User: The target is ZapD, a cell division protein from Idiomarina. Its site is mostly helical, with adjoining strands and loops, and the binder is a nanobody.

Target sequence: MSEPVPYVIFEYPLQERFRTYLRLEQGFQQIQTPLDGTDQQALPFFNALFGLLELFERFDLKTELNRDLDAQKQFVQQWARHPQVDKDMVALLLERLAQAQDQLTEGAISIRTLKDEPFLAGMKQRFSQPGCQALFDLPQLQTWLSQSSASQLAHQQQWLAQVSSYQQALSQLLSLLRERAPFETVQTKKGFWQESTDPLAILRMRIPTSDSVYPVVSGHRQRFTIRLMSLTQGQSNAYSHDLEFQLARCYEQ

Starting nanobody: DVQLVESGGGLVQPGGSLRLSCAASGFDTSVLAMGWFRQAPGKEREFIGAILVSEGSTYYAVSEKGRFTISRDNSKNTLYLQMNSLRPEDTAVYYCAALGTYRGGGRTGLENYWGQGTLVTVSS

How are swaps in the nanobody judged?

Reply: Each variant is compared with the baseline, the best design so far. All structures and binding effects here are computed, not measured. Numbering is sequential along each chain, with no antibody scheme, and residues are the binder's unless I assign them to the target.

User: Does A33I in CDR1 make a better binder than the starting design?

Reply: No, they are predicted to be on par. Alanine only grazes target M89, while isoleucine rests against target M89, L92 and L93. That hydrophobic match looks suitable, yet the added contact brings no clear benefit, so A33 stays.

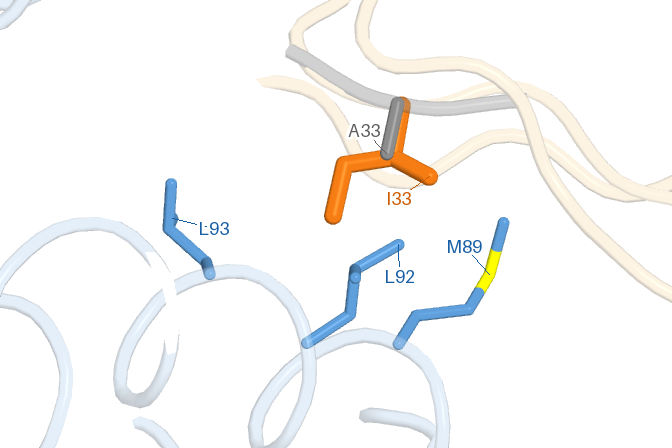
A33I is shown with the old side chain in gray, the new one in orange, and target M89, L92 and L93 in blue. In every panel, a dashed line is a polar contact in that particular model; the description keeps to bonds found in a majority of the models.

User: Sort S54G in CDR2 into a bin: stronger binder, weaker binder or no change.

Reply: No change is predicted. Both residues sit at the fringe of target S175 and E179, which suggests the serine side chain contributes little here. S54 is retained.

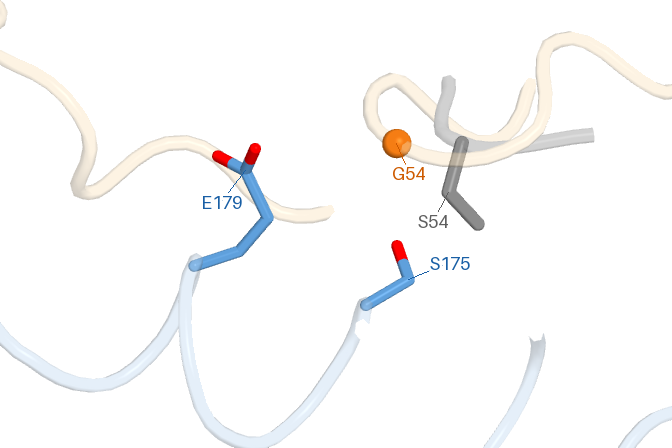
S54G is shown beside target S175 and E179.

User: Predict the effect of L32V on complex formation.

Reply: It is predicted to be strongly disfavoured. L32 in CDR1 lies against target L176 and E179, and with valine the binder cannot be placed reliably. The shorter, beta-branched side chain may fail to reach that surface. L32 stays.

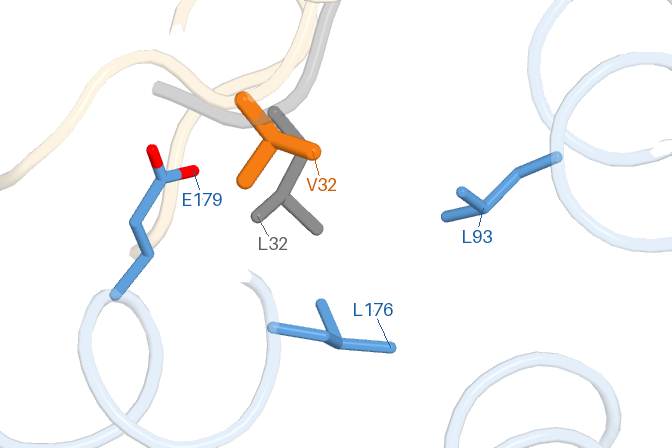
L32V is shown with target L93, L176 and E179.

User: Is the variant with S57G and L99R a better binder than the baseline?

Reply: No, it is predicted to be far poorer, and neither swap is kept. S57 in CDR2 only brushes target R96, whereas L99 in CDR3 sits on target M89 and V90. The variant has no dependable bound structure. A charge on that hydrophobic patch is a plausible cause, but the swaps are not separated.

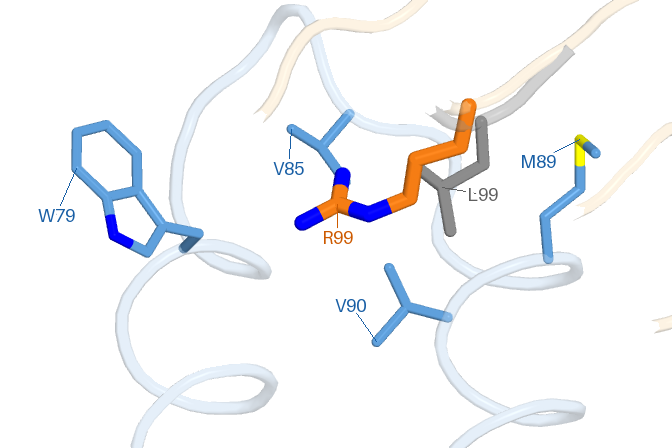
L99R is shown near target W79, V85, M89 and V90, with the variant laid onto the earlier design's pose.

User: Which bin fits A50Y with L52M: stronger, weaker or unchanged?

Reply: Much weaker, by prediction. In CDR2, A50 skims target L92, and L52 nestles against target L92, L93 and R96. No convincing complex emerges for the pair. Tyrosine may crowd the helix, or methionine may fit less well than leucine. Both are dropped.

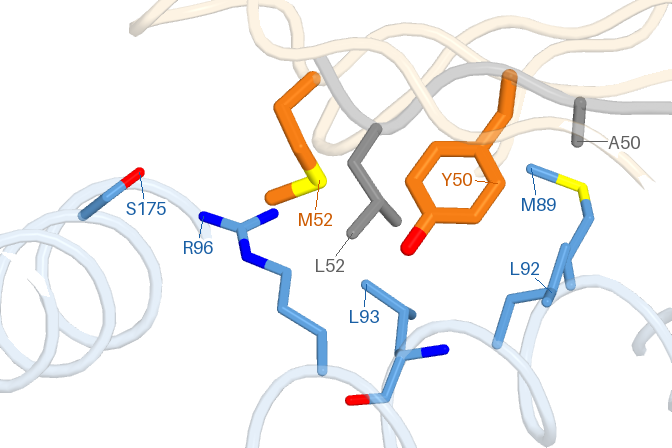
A50Y and L52M are shown with target M89, L92, L93, R96 and S175.

User: What does L99V do to complex formation?

Reply: Formation is predicted to be heavily disfavoured, so L99 stays. The binder's placement becomes uncertain. Valine is still hydrophobic, so covering target M89 and V90 probably also takes leucine's length and shape.

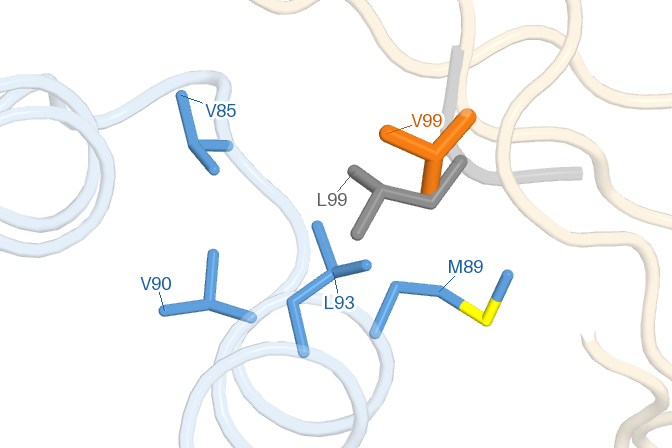
L99V is shown with target V85, M89, V90 and L93.

User: Does T108S in CDR3 give a better binder?

Reply: No, the two are expected to bind about equally. Threonine leans on target R180, while serine only grazes target F75, W79 and R180. The methyl group seems dispensable, but the baseline keeps T108.

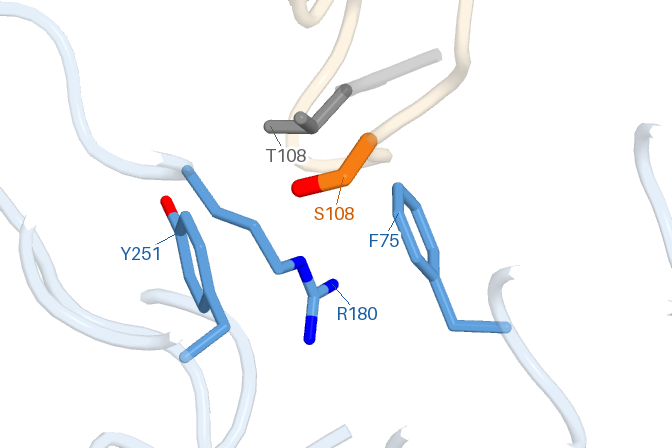
T108S is shown with target F75, R180 and Y251.

User: Stronger, weaker or no change for A50I?

Reply: Far weaker binding is predicted. Alanine just reaches target L92, and isoleucine leaves no trustworthy arrangement of the complex. Both variants that enlarge this position fare badly, suggesting there is little room. A50 stays.

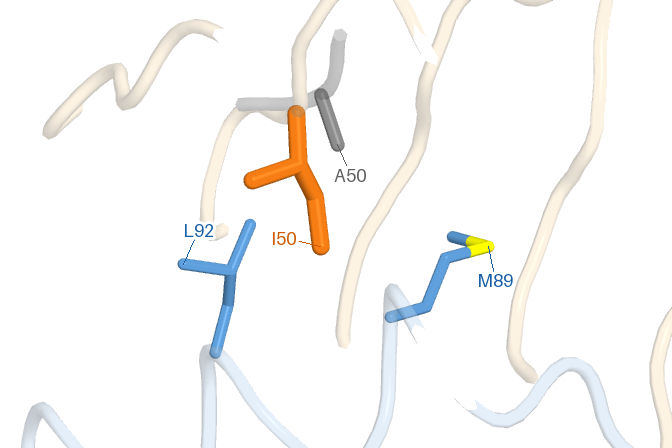
A50I is shown beside target M89 and L92.

User: How should G109D affect complex formation?

Reply: It is predicted to disfavour it sharply. G109 in CDR3 lies lightly against target F75 and W79, and the aspartate variant has no reliable placement. A carboxylate may suit those aromatic rings poorly, or the loop may need glycine's backbone freedom. G109 remains.

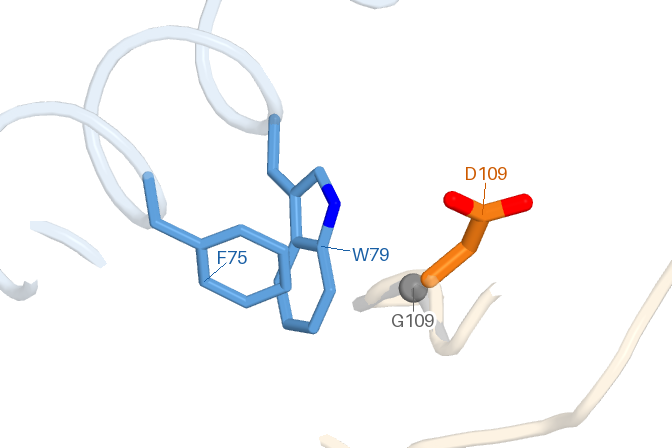
G109D is shown beside target F75 and W79.

User: Is the E111S version a better binder than the baseline?

Reply: Yes, it is predicted to be better, and it becomes the baseline. Either residue at this CDR3 position makes only glancing contact with target Q84 and V85, and T101 loses a hydrogen bond to the backbone of target E179, so contacts do not explain the gain. Removing a negative charge near the loop carrying target D86 might help.

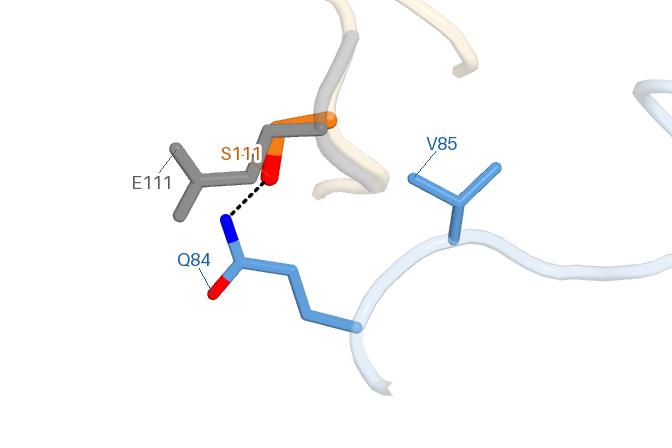
E111S is shown beside target Q84 and V85.

User: Sort E55N with L110W: stronger, weaker or no change?

Reply: Much weaker in the predictions, so neither is carried forward. E55 in CDR2 forms a salt bridge with target R96 and a hydrogen bond to target Q172. L110 in CDR3 fits against target F75, V76 and W79. The variant cannot be positioned with confidence. Asparagine lacks the charge and tryptophan may be too bulky, so either or both could be responsible.

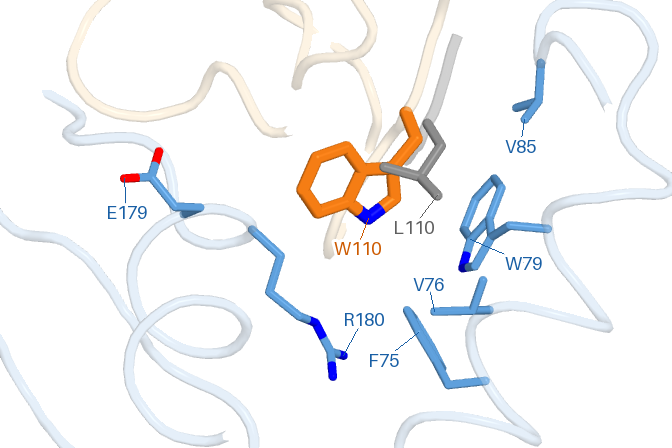
L110W is shown with target F75, V76, W79, V85, E179 and R180.

User: Predict how S30N in CDR1 affects complex formation.

Reply: Formation is predicted to be favoured, and S30N joins E111S in the baseline. Serine touches target E179 and hydrogen-bonds to its backbone, whereas asparagine only skirts target E179 and P182. L32 also loses contact with target L176. These changes leave the improvement unexplained.

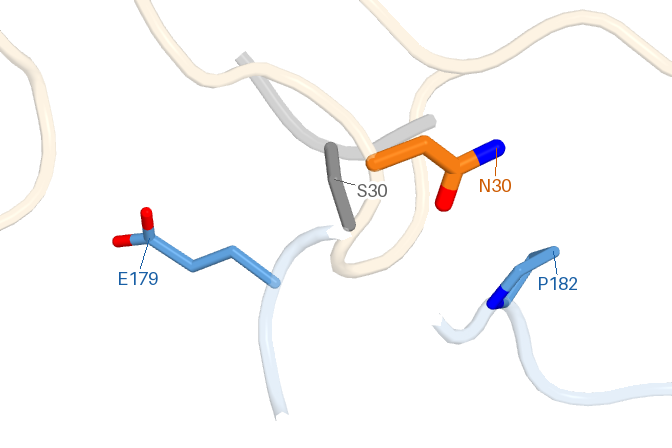
S30N is shown beside target E179 and P182.

User: On this baseline, does A33I make a better binder?

Reply: No, it is predicted to be poorer, and A33 stays. Isoleucine again extends a faint contact with target M89 across target M89, L92 and L93. This time E55 loses its packing against target R96, and R107 loses a hydrogen bond to the backbone of target Q253. The swap is neutral in the starting design, so its effect seems to depend on the surrounding sequence.

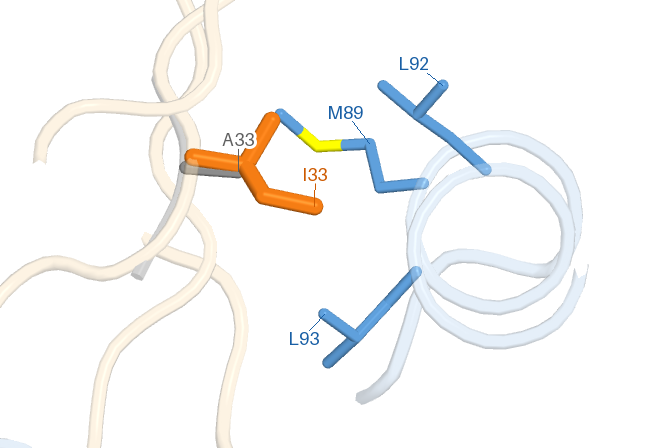
A33I is shown with target M89, L92 and L93.

User: Which bin does T108G belong in?

Reply: No change is expected. Threonine, which now rests on target P182, gives way to a glycine that lightly meets target F75 and W79. As with serine, trimming this side chain appears to cost little. T108 is retained.

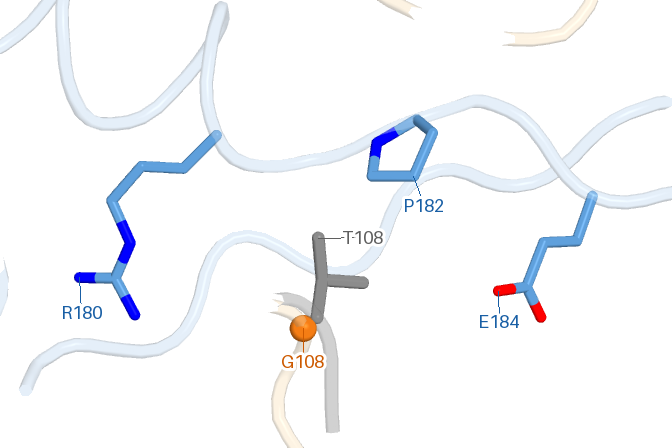
T108G is shown with target R180, P182 and E184.

User: What is the outlook for complex formation with L52F?

Reply: It is predicted to be strongly disfavoured, so L52 stays. Leucine contacts target L92 and R96, and phenylalanine keeps both while adding target L93. Elsewhere, L32 regains target L176 and R107 parts from target Y251. This hardly explains so large a drop, though the rigid ring may fit the helix awkwardly.

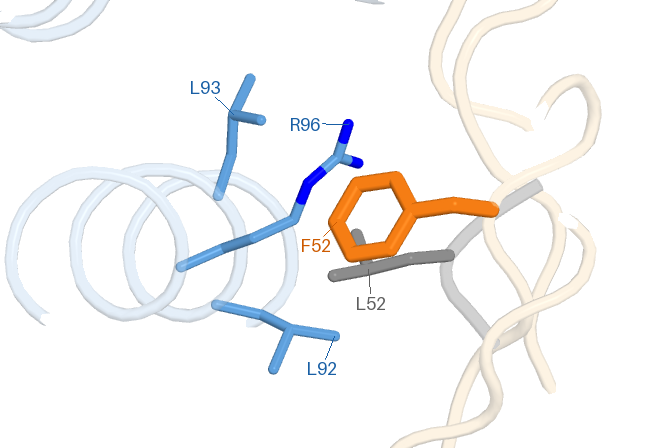
L52F is shown with target L92, L93 and R96.

User: Do T101A and N112T together, both in CDR3, make a better binder?

Reply: Yes, better binding is predicted, and both enter the baseline. A101 keeps threonine's contact with target R180. T112, like asparagine, hydrogen-bonds to the backbone of target Q84 and D86, but no longer presses against target V85. Elsewhere, L32 meets target L176 and R103 meets target P182. The loops may settle more comfortably, but neither swap can be credited alone.

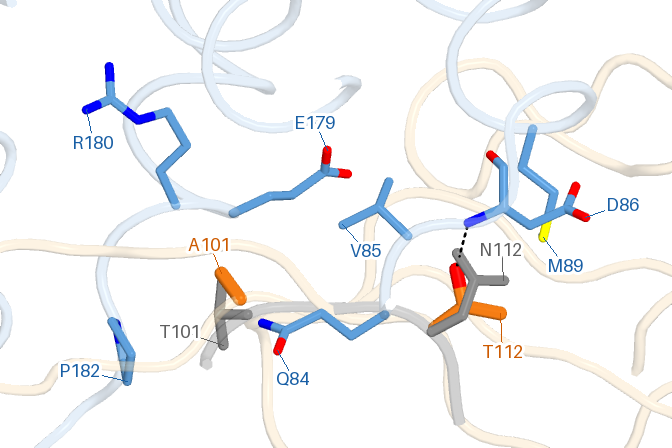
T101A and N112T are shown with target Q84, V85, D86, M89, E179, R180 and P182.

User: Is D28N in CDR1 stronger, weaker or unchanged?

Reply: Predicted binding is about unchanged, so D28 stays. Its salt bridge with target R206 disappears, and asparagine merely brushes target P182 and F183. New hydrogen bonds from N30 to the backbone of target E179 and A181 may compensate.

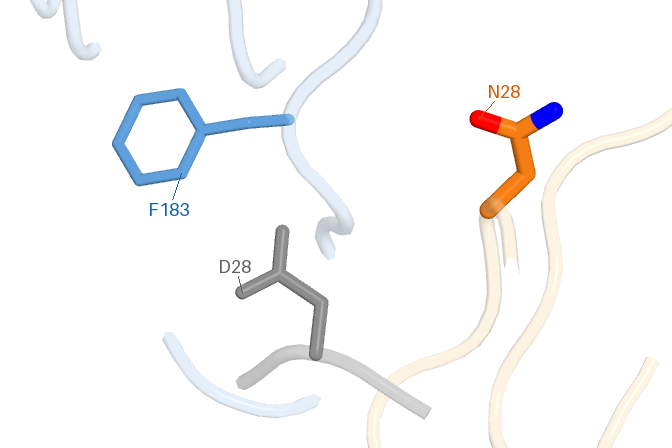
D28N is shown near target F183, with the old binder laid onto the new pose.

User: Which design is best overall?

Reply: The one carrying S30N, T101A, E111S and N112T. It is predicted to bind far better than the start, and its interface is modelled with confidence.

Final nanobody: DVQLVESGGGLVQPGGSLRLSCAASGFDTNVLAMGWFRQAPGKEREFIGAILVSEGSTYYAVSEKGRFTISRDNSKNTLYLQMNSLRPEDTAVYYCAALGAYRGGGRTGLSTYWGQGTLVTVSS

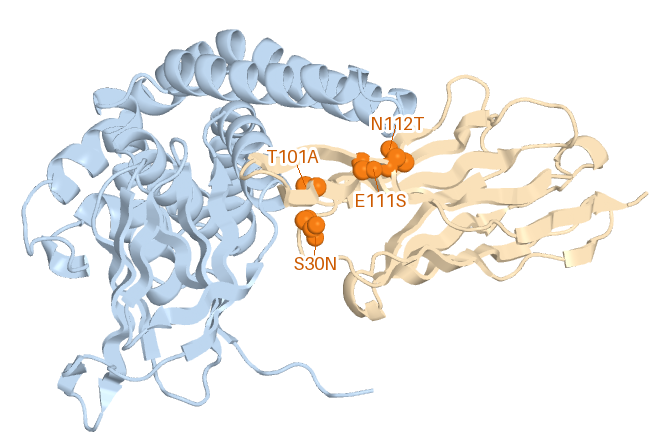
The whole final complex is shown with the target in pale blue, the binder in pale orange and the side chains that differ from the start as orange spheres.

User: What does this target want from a binder?

Reply: The predictions favour closely fitted hydrophobic side chains on its helices: L32 on target L176 and E179, L52 on target L92 and R96, and L99 on target M89 and V90. L110 covers target F75 and W79, and E55 hydrogen-bonds to target Q172, although their separate importance is untested.

Around that core, they favour asparagine at 30, a small neutral serine at 111, and alanine at 101 paired with threonine at 112, which holds the backbone of target Q84 and D86. Positions 28, 54 and 108 tolerate the swaps tried.

They argue against shortening L32 or L99 to valine, putting phenylalanine at 52, adding bulk at 50 or placing aspartate at 109. Isoleucine at 33 is neutral at best despite touching more of the target, so fit appears to matter more than added contact.